Editing a minibinder against CutA

Our target was the archaeal divalent-cation tolerance protein CutA.

Target sequence: MDKTIWLVQTTLPGNMIEPMIGDWSTDFVRDGLTKCVQRSKITSIYEWEKNIQNSEEWRLQMKVTNEKKDILIKLIKEKHPYDLPQIIYWKVETTSDYARWVEE

Starting binder sequence: DPARRARIAARLDEGEADAARILAEDRYDEKVRTYVRWFQRFYVTNRDRLLRDATDDDFDRLRDFLMMIIRRKHPGR

Co-folded model of the target and the binder:
Amino acid sequence: MDKTIWLVQTTLPGNMIEPMIGDWSTDFVRDGLTKCVQRSKITSIYEWEKNIQNSEEWRLQMKVTNEKKDILIKLIKEKHPYDLPQIIYWKVETTSDYARWVEE
Amino acid sequence: DPARRARIAARLDEGEADAARILAEDRYDEKVRTYVRWFQRFYVTNRDRLLRDATDDDFDRLRDFLMMIIRRKHPGR
Repeated sequence: MDKTIWLVQTTLPGNMIEPMIGDWSTDFVRDGLTKCVQRSKITSIYEWEKNIQNSEEWRLQMKVTNEKKDILIKLIKEKHPYDLPQIIYWKVETTSDYARWVEE
Repeated sequence: DPARRARIAARLDEGEADAARILAEDRYDEKVRTYVRWFQRFYVTNRDRLLRDATDDDFDRLRDFLMMIIRRKHPGR
């Protein structure tokens, strides 16, 4: 009985229009790599070439099994428009029914 | 409105032509070319939705995104 799954998170450029975010995300679900992708508009502050940036981005969070996590991360890197994308991940506890759905 | 639809169709055709021109050029690496092909498919897949709903600002953003990709200026984190 496994009540844990992985969350994998990345960010996409804010100038991508919502249908592009949808298409980018749908490919992972259709290919069976993740069962659920959530997206939200965010703003990011970071240093780039000695200047403080204040940029809009999309934050995407994906639910994935331990089995598929590394494959998903590899594909995110390959498809990512940034040269150095944020890709972070962590284990979470969830309910048994939800974990089973993610594994299906 | 036929006039609006014709104008948006022209913006779609322009975007697809831009992507095709980039793919015809022999100066972009395979990662860039792969992303431009994905960008082309986006236009094909979403044509009806964009004809119905897209604004001039949406097309300005799409062009800006394509330029970011081919210039490899990726300041996001």

Nobody measured binding here; every structure and every outcome was a computed prediction.

The first mutant brought R61P and R72W into the starting design, our reference until something bettered it. Binder R61 had touched target I17 and hydrogen-bonded to the backbone of target G14, while R72 formed a salt bridge with target D83. Against CutA, the mutant was predicted to perform far worse than the reference. It could not be placed reliably on the target. Proline may have disturbed the binder's third helix, and tryptophan could not replace a salt bridge.

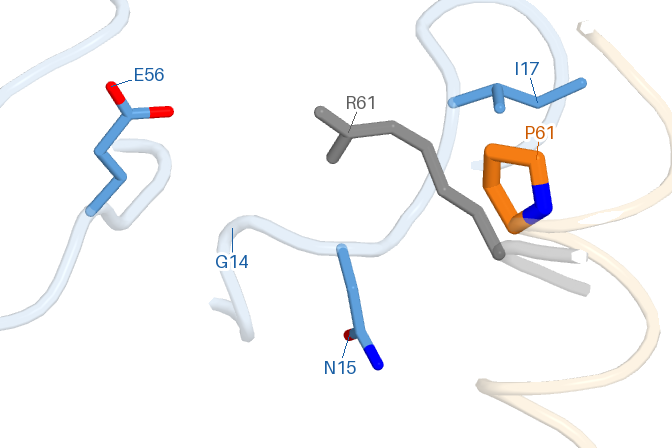
R61P beside target G14, N15 and I17, with the old side chain gray, the new one orange and target residues blue. The close-ups each come from a single predicted structure, whose polar contacts are dashed; some don't hold up in repeat predictions, and the text doesn't count them.

Next came W38R and D58I. On the binder's second helix, W38 had lain against target M20, D23 and W24; on the third, D58 met target I17. With these edits in place, the target was engaged less well in the prediction. I58 still met I17, while R38 paired with target D27 but sat near the like charge of target K79. That salt bridge was probably poor compensation for an aromatic ring.

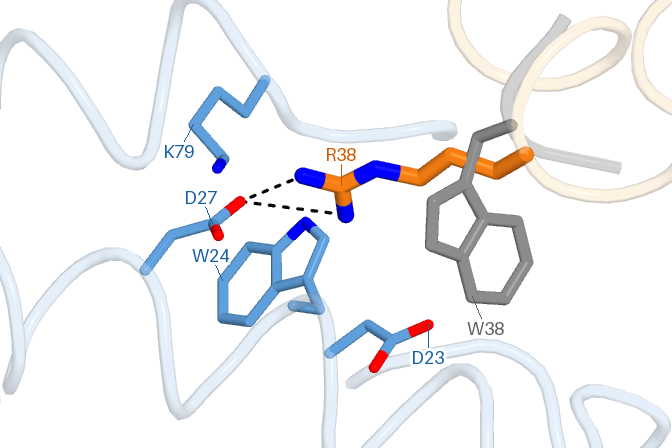
W38R near target D23, W24, D27 and K79, with the old binder overlaid on the new pose.

We then had W38F, at that same tryptophan, with H74F in the binder's tail. H74 had touched target P81, Y82 and D83, hydrogen-bonding to the backbone there. Swapped into the reference, the pair greatly boosted predicted binding, and this mutant became the new reference. F38 kept the tryptophan's partners, and F74 settled against target P13 and Y82. Binder K31 gained a hydrogen bond to the backbone of target H80, and R41 a salt bridge to target D27. Either ring may have let the binder seat better.

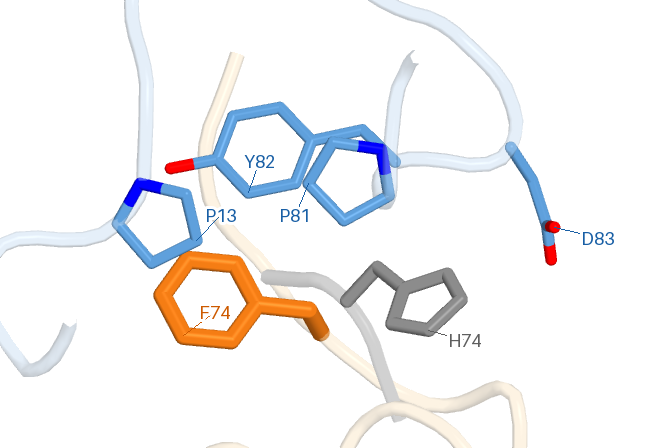
H74F among target P13, P81, Y82 and D83.

Y35E and R49V both lay on the second helix. Y35 had hydrogen-bonded to target W24 and the K79 backbone and leaned on target K79 and P81; R49 touched target P19. With the binder so modified, its predicted affinity fell. E35 retained only P81, and V49 made no lasting contact. Lost cover over P19, or a charge placed beside nonpolar surface, could have been responsible.

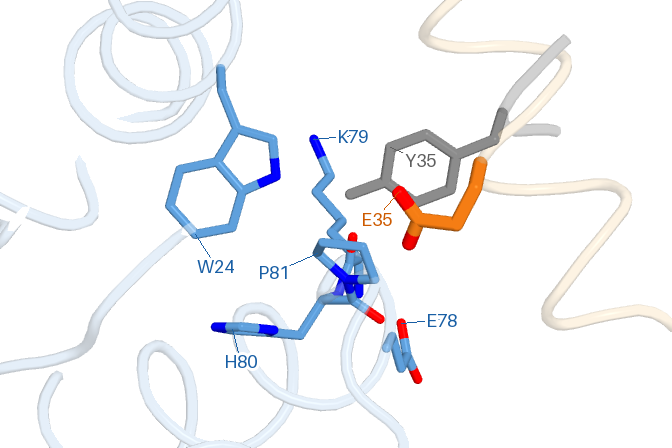
Y35E beside target W24, K79 and P81.

The next mutant combined L62V and R77P. L62, on the third helix, had nestled against target I17 and M20, and the terminal R77 by now rested on target L84. Grafting these edits onto the reference greatly loosened its modelled grip. V62 kept the same partners, while P77 moved to target W48, which binder P75 no longer touched. Proline may have redirected the tail, and valine generally suits a helix less well than leucine.

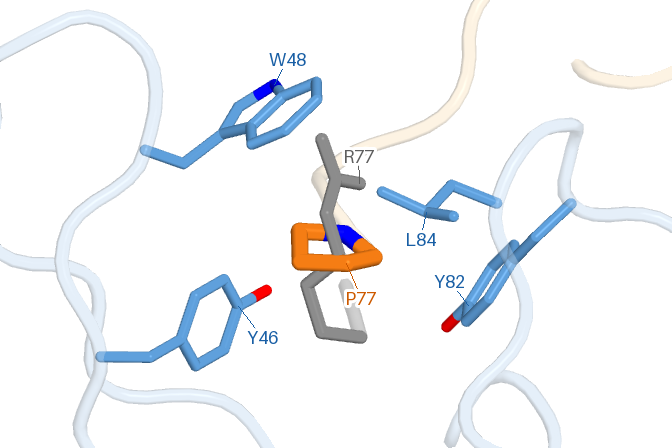
R77P with target Y46, W48, Y82 and L84.

F39Y and R77N followed, at residues that had contacted target M20 and L84, respectively. Here the prediction called for weaker binding than the reference. Y39 only grazed M20, and N77 skimmed target L84 through Q86. Binder F65 and I69 left target P81, and the R41 salt bridge disappeared. Perhaps the added hydroxyl fitted poorly beside methionine, though the tail edit could also have contributed.

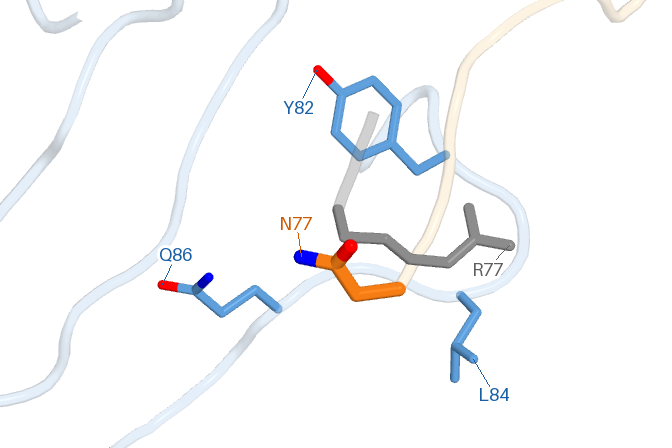
R77N near target Y82, L84 and Q86.

Then came K31S and G76L. K31, on the second helix, had bonded to the backbone of target H80, and the backbone of G76 to target Y46. This mutant performed far worse than the reference in the prediction. S31 had no stable partner, L76 hardly reached Y46, and binder R41 and F74 lost target D27 and P13, respectively. Serine was plausibly too short, and the tail may have needed glycine's flexibility.

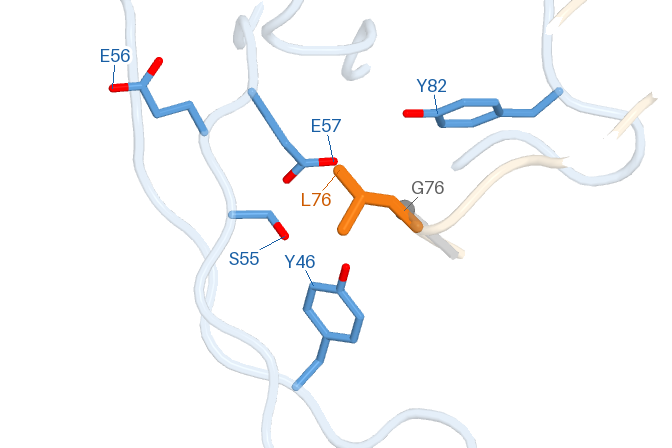
G76L beside target Y46, E57 and Y82.

A19I altered a first-helix residue with no regular target contact, and its companion N46F a second-helix residue that had hydrogen-bonded to target D23. With both in place, CutA was predicted to be engaged much more poorly. I19 stayed out of the interface. F46 lay against target P19 and D23, and binder Y35 lost target K79. Replacing a carboxylate's polar partner with a nonpolar ring seemed the likelier cost.

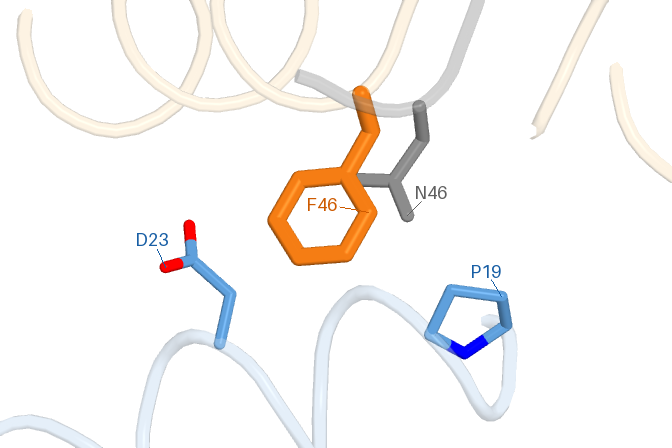
N46F next to target P19 and D23.

L62I and R77Q returned to the leucine on target I17 and M20 and the arginine on target L84. Swapped into the reference, they severely impaired computed binding. Yet I62 kept both partners, and Q77 touched target Y46, Y82 and Q86 and hydrogen-bonded to target E57 and the L84 backbone. Although binder Y35 no longer leaned on target K79, the contacts did not explain so large a drop.

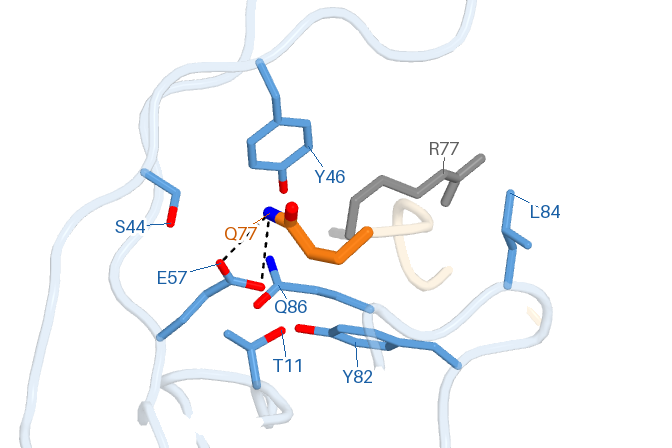
R77Q among target Y46, E57, Y82, L84 and Q86.

Another mutant joined M68I to R77I. M68, on the third helix, had no persistent contact in this reference, while R77 had target L84. With these edits, expected affinity fell sharply. I68 brushed target N15, I77 met target Y46 and E57 with a backbone hydrogen bond to Q86, and binder K31 paired with target D83. Again, the contacts offered no clear reason.

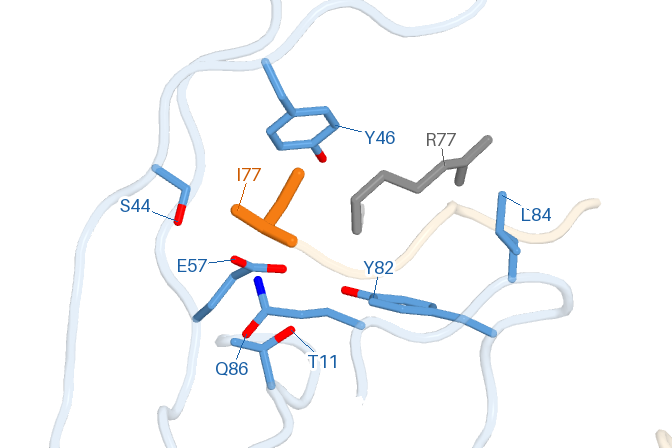
R77I with target Y46, E57, L84 and Q86.

F39I and R49Q changed second-helix residues that had rested on target M20 and P19, respectively. Grafting them onto the reference loosened its predicted grip. Each new side chain scarcely reached the old partner, and binder F65 and I69 came away from target P81. The same retreat had accompanied F39Y, suggesting that phenylalanine at 39 helped position the third helix.

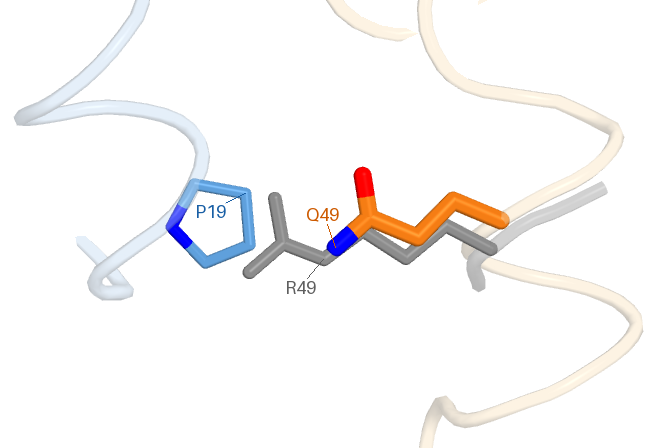
R49Q beside target P19.

We came next to R41H and L62Y. R41 had formed the salt bridge from the second helix to target D27, and L62 had sat on target I17 and M20. The computed verdict was greatly weakened binding. No trustworthy arrangement of the complex emerged, so we could only speculate that tyrosine crowded the leucine's space, or that the shorter, mostly neutral histidine gave up the salt bridge.

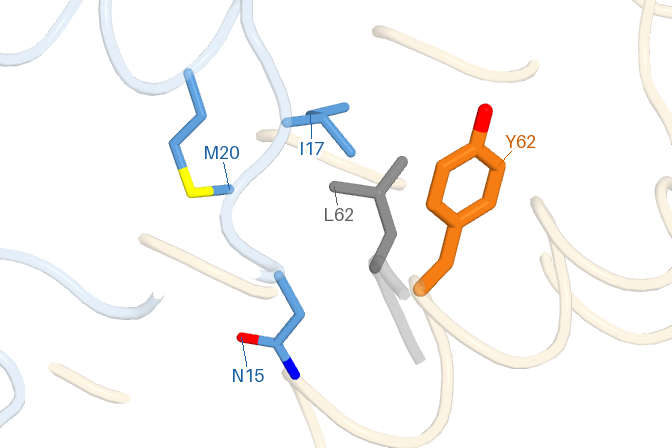
L62Y near target N15, I17 and M20.

Y35T and F74N each replaced a ring with a small polar side chain. Y35 had engaged target W24, K79 and P81, and F74 target P13 and Y82. Against the target, this mutant was predicted to perform better, and it became the reference, with F38 carried along. T35 made only glancing contact, but N74 kept Y82 and hydrogen-bonded to the backbone of target D83. Binder K31 added bonds to the backbone of target K77 and Y82, and F42 reached target D23. Less bulk may have allowed this closer polar fit, though neither edit was tested alone.

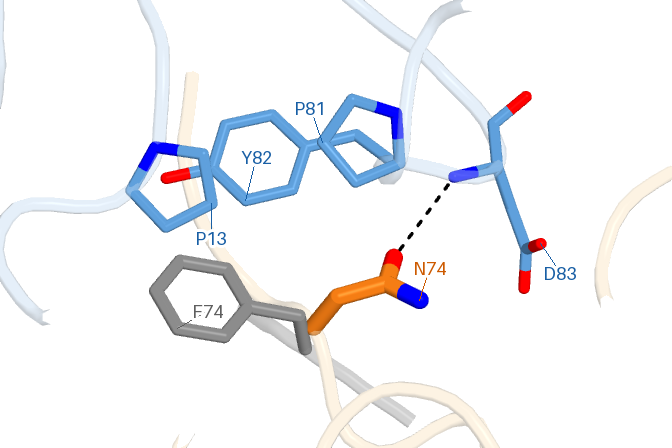
F74N among target P13, P81, Y82 and D83.

R49H and F65Y followed. R49 had touched target P19, while F65, on the third helix, was surrounded by target P13, N15, M16, M20 and P81. With these edits in place, modelled engagement was far worse than for the reference. H49 only brushed P19, whereas Y65 kept all the same neighbours. Burying a hydroxyl in that largely nonpolar pocket may have been costly.

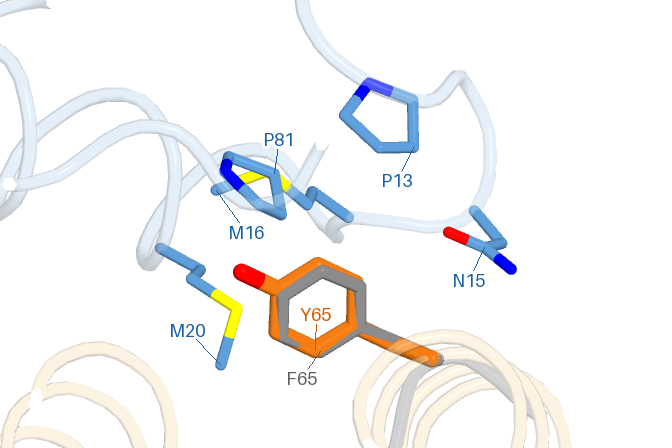
F65Y amid target P13, N15, M16, M20 and P81.

The next mutant paired F65T, in that pocket, with F42E, whose second-helix ring had spanned target I17, P19, M20 and D23. Put into the reference, these edits badly impaired predicted binding. T65 held only target P13, and E42 touched target M20 and D23, putting acid beside acid. Lost hydrophobic packing and charge repulsion probably acted together.

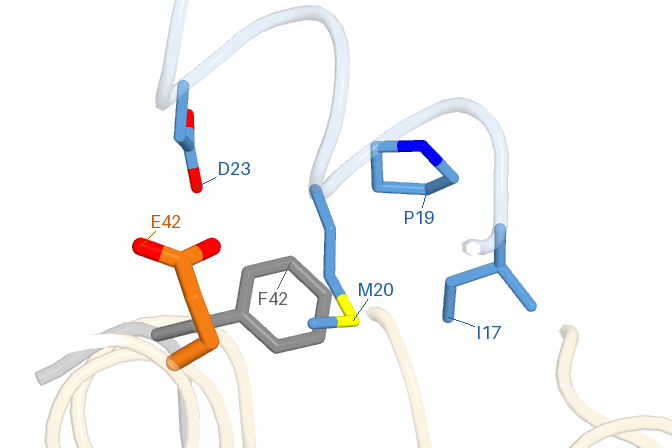
F42E beside target I17, P19, M20 and D23.

Then we had K31H and R61N. K31 had bonded to the backbone of target K77, H80 and Y82; R61 lay on target N15 and I17, near the like charge of target K41. With the binder modified this way, its predicted affinity held about steady, and the reference stayed. H31 kept the H80 bond, and N61 kept N15. Relief from repulsion may have offset the lost contacts.

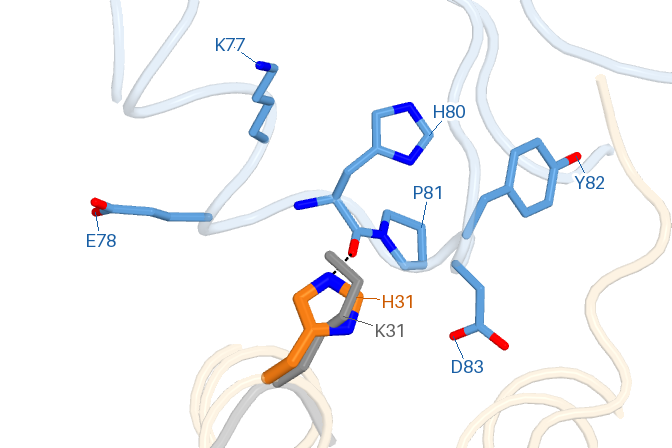
K31H near target K77, H80 and Y82.

F38Y and F65V changed the ring on target M20, D23 and W24 and the ring in the pocket between target P13 and P81. Grafted onto the reference, they loosened its computed grip. Y38 hydrogen-bonded to target D23 and the backbone of M20 and W24, but binder N46 lost its bond to D23. V65 fell short of target M20 and P81. The new bonds apparently could not make up for an underfilled pocket.

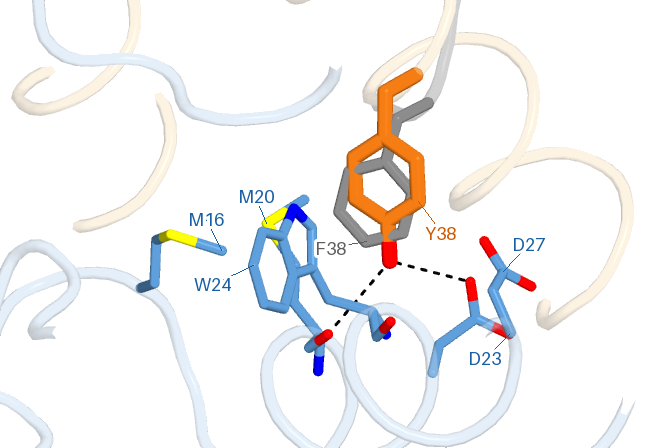
F38Y with target M20, D23, W24 and D27.

R49F and M68F replaced residues that touched target P19 and P13, respectively, in this reference. The prediction was for weakened binding. Both rings kept those partners, and F68 added target Y82. However, binder D58 left target I17, I69 left target P81, and N74 lost its bond to target D83. The rigid rings may have nudged other residues out of place.

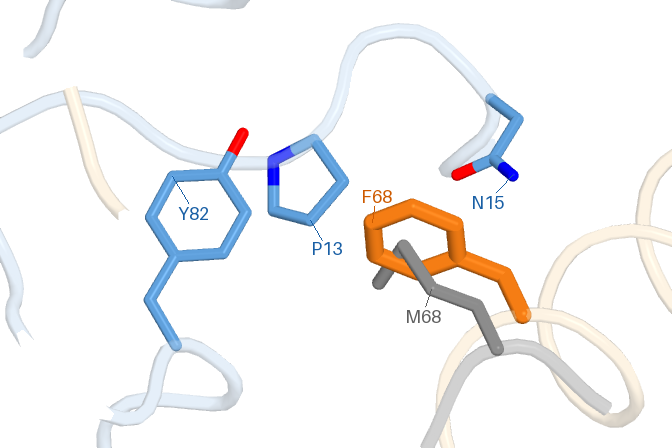
M68F beside target P13, N15 and Y82.

The best design overall thus carried W38F, Y35T and H74N, the last reached by way of phenylalanine. Its interface was confidently modelled, and it was predicted to bind far better than the start.

Final binder sequence: DPARRARIAARLDEGEADAARILAEDRYDEKVRTTVRFFQRFYVTNRDRLLRDATDDDFDRLRDFLMMIIRRKNPGR

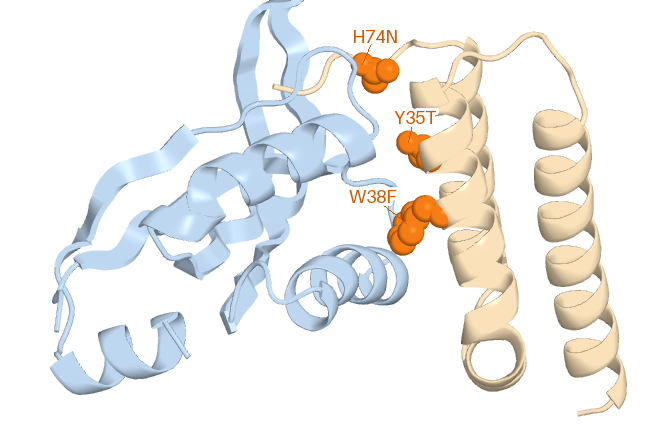
The whole final complex, with the target pale blue, the binder pale orange and side chains that differ from the start as orange spheres.

So what did CutA want from a binder? Since edits came in pairs, the lesson at any single position remained an inference. The predictions favored a hydrophobic centre, with binder F38, F39, F42, L62 and F65 gathered around target M20 and reaching target I17, W24, P13 and P81. Around it they favored polar anchors on the binder: a hydrogen-bonding side chain such as lysine at 31 and asparagine at 74 for the target's backbone, N46 for target D23, and R41 and R72 for target D27 and D83. A small threonine served at 35 alongside N74, and the best design kept R49, M68 and the tail's G76 and R77.

The predictions disfavored mutants that put hydroxyls or charges into the binder's hydrophobic centre, shrank F65, reshaped L62, brought proline into the third helix or replaced the last two residues. Extra contacts at the edge did not rescue such mutants; the favored design kept its nonpolar centre intact and its polar groups paired around it.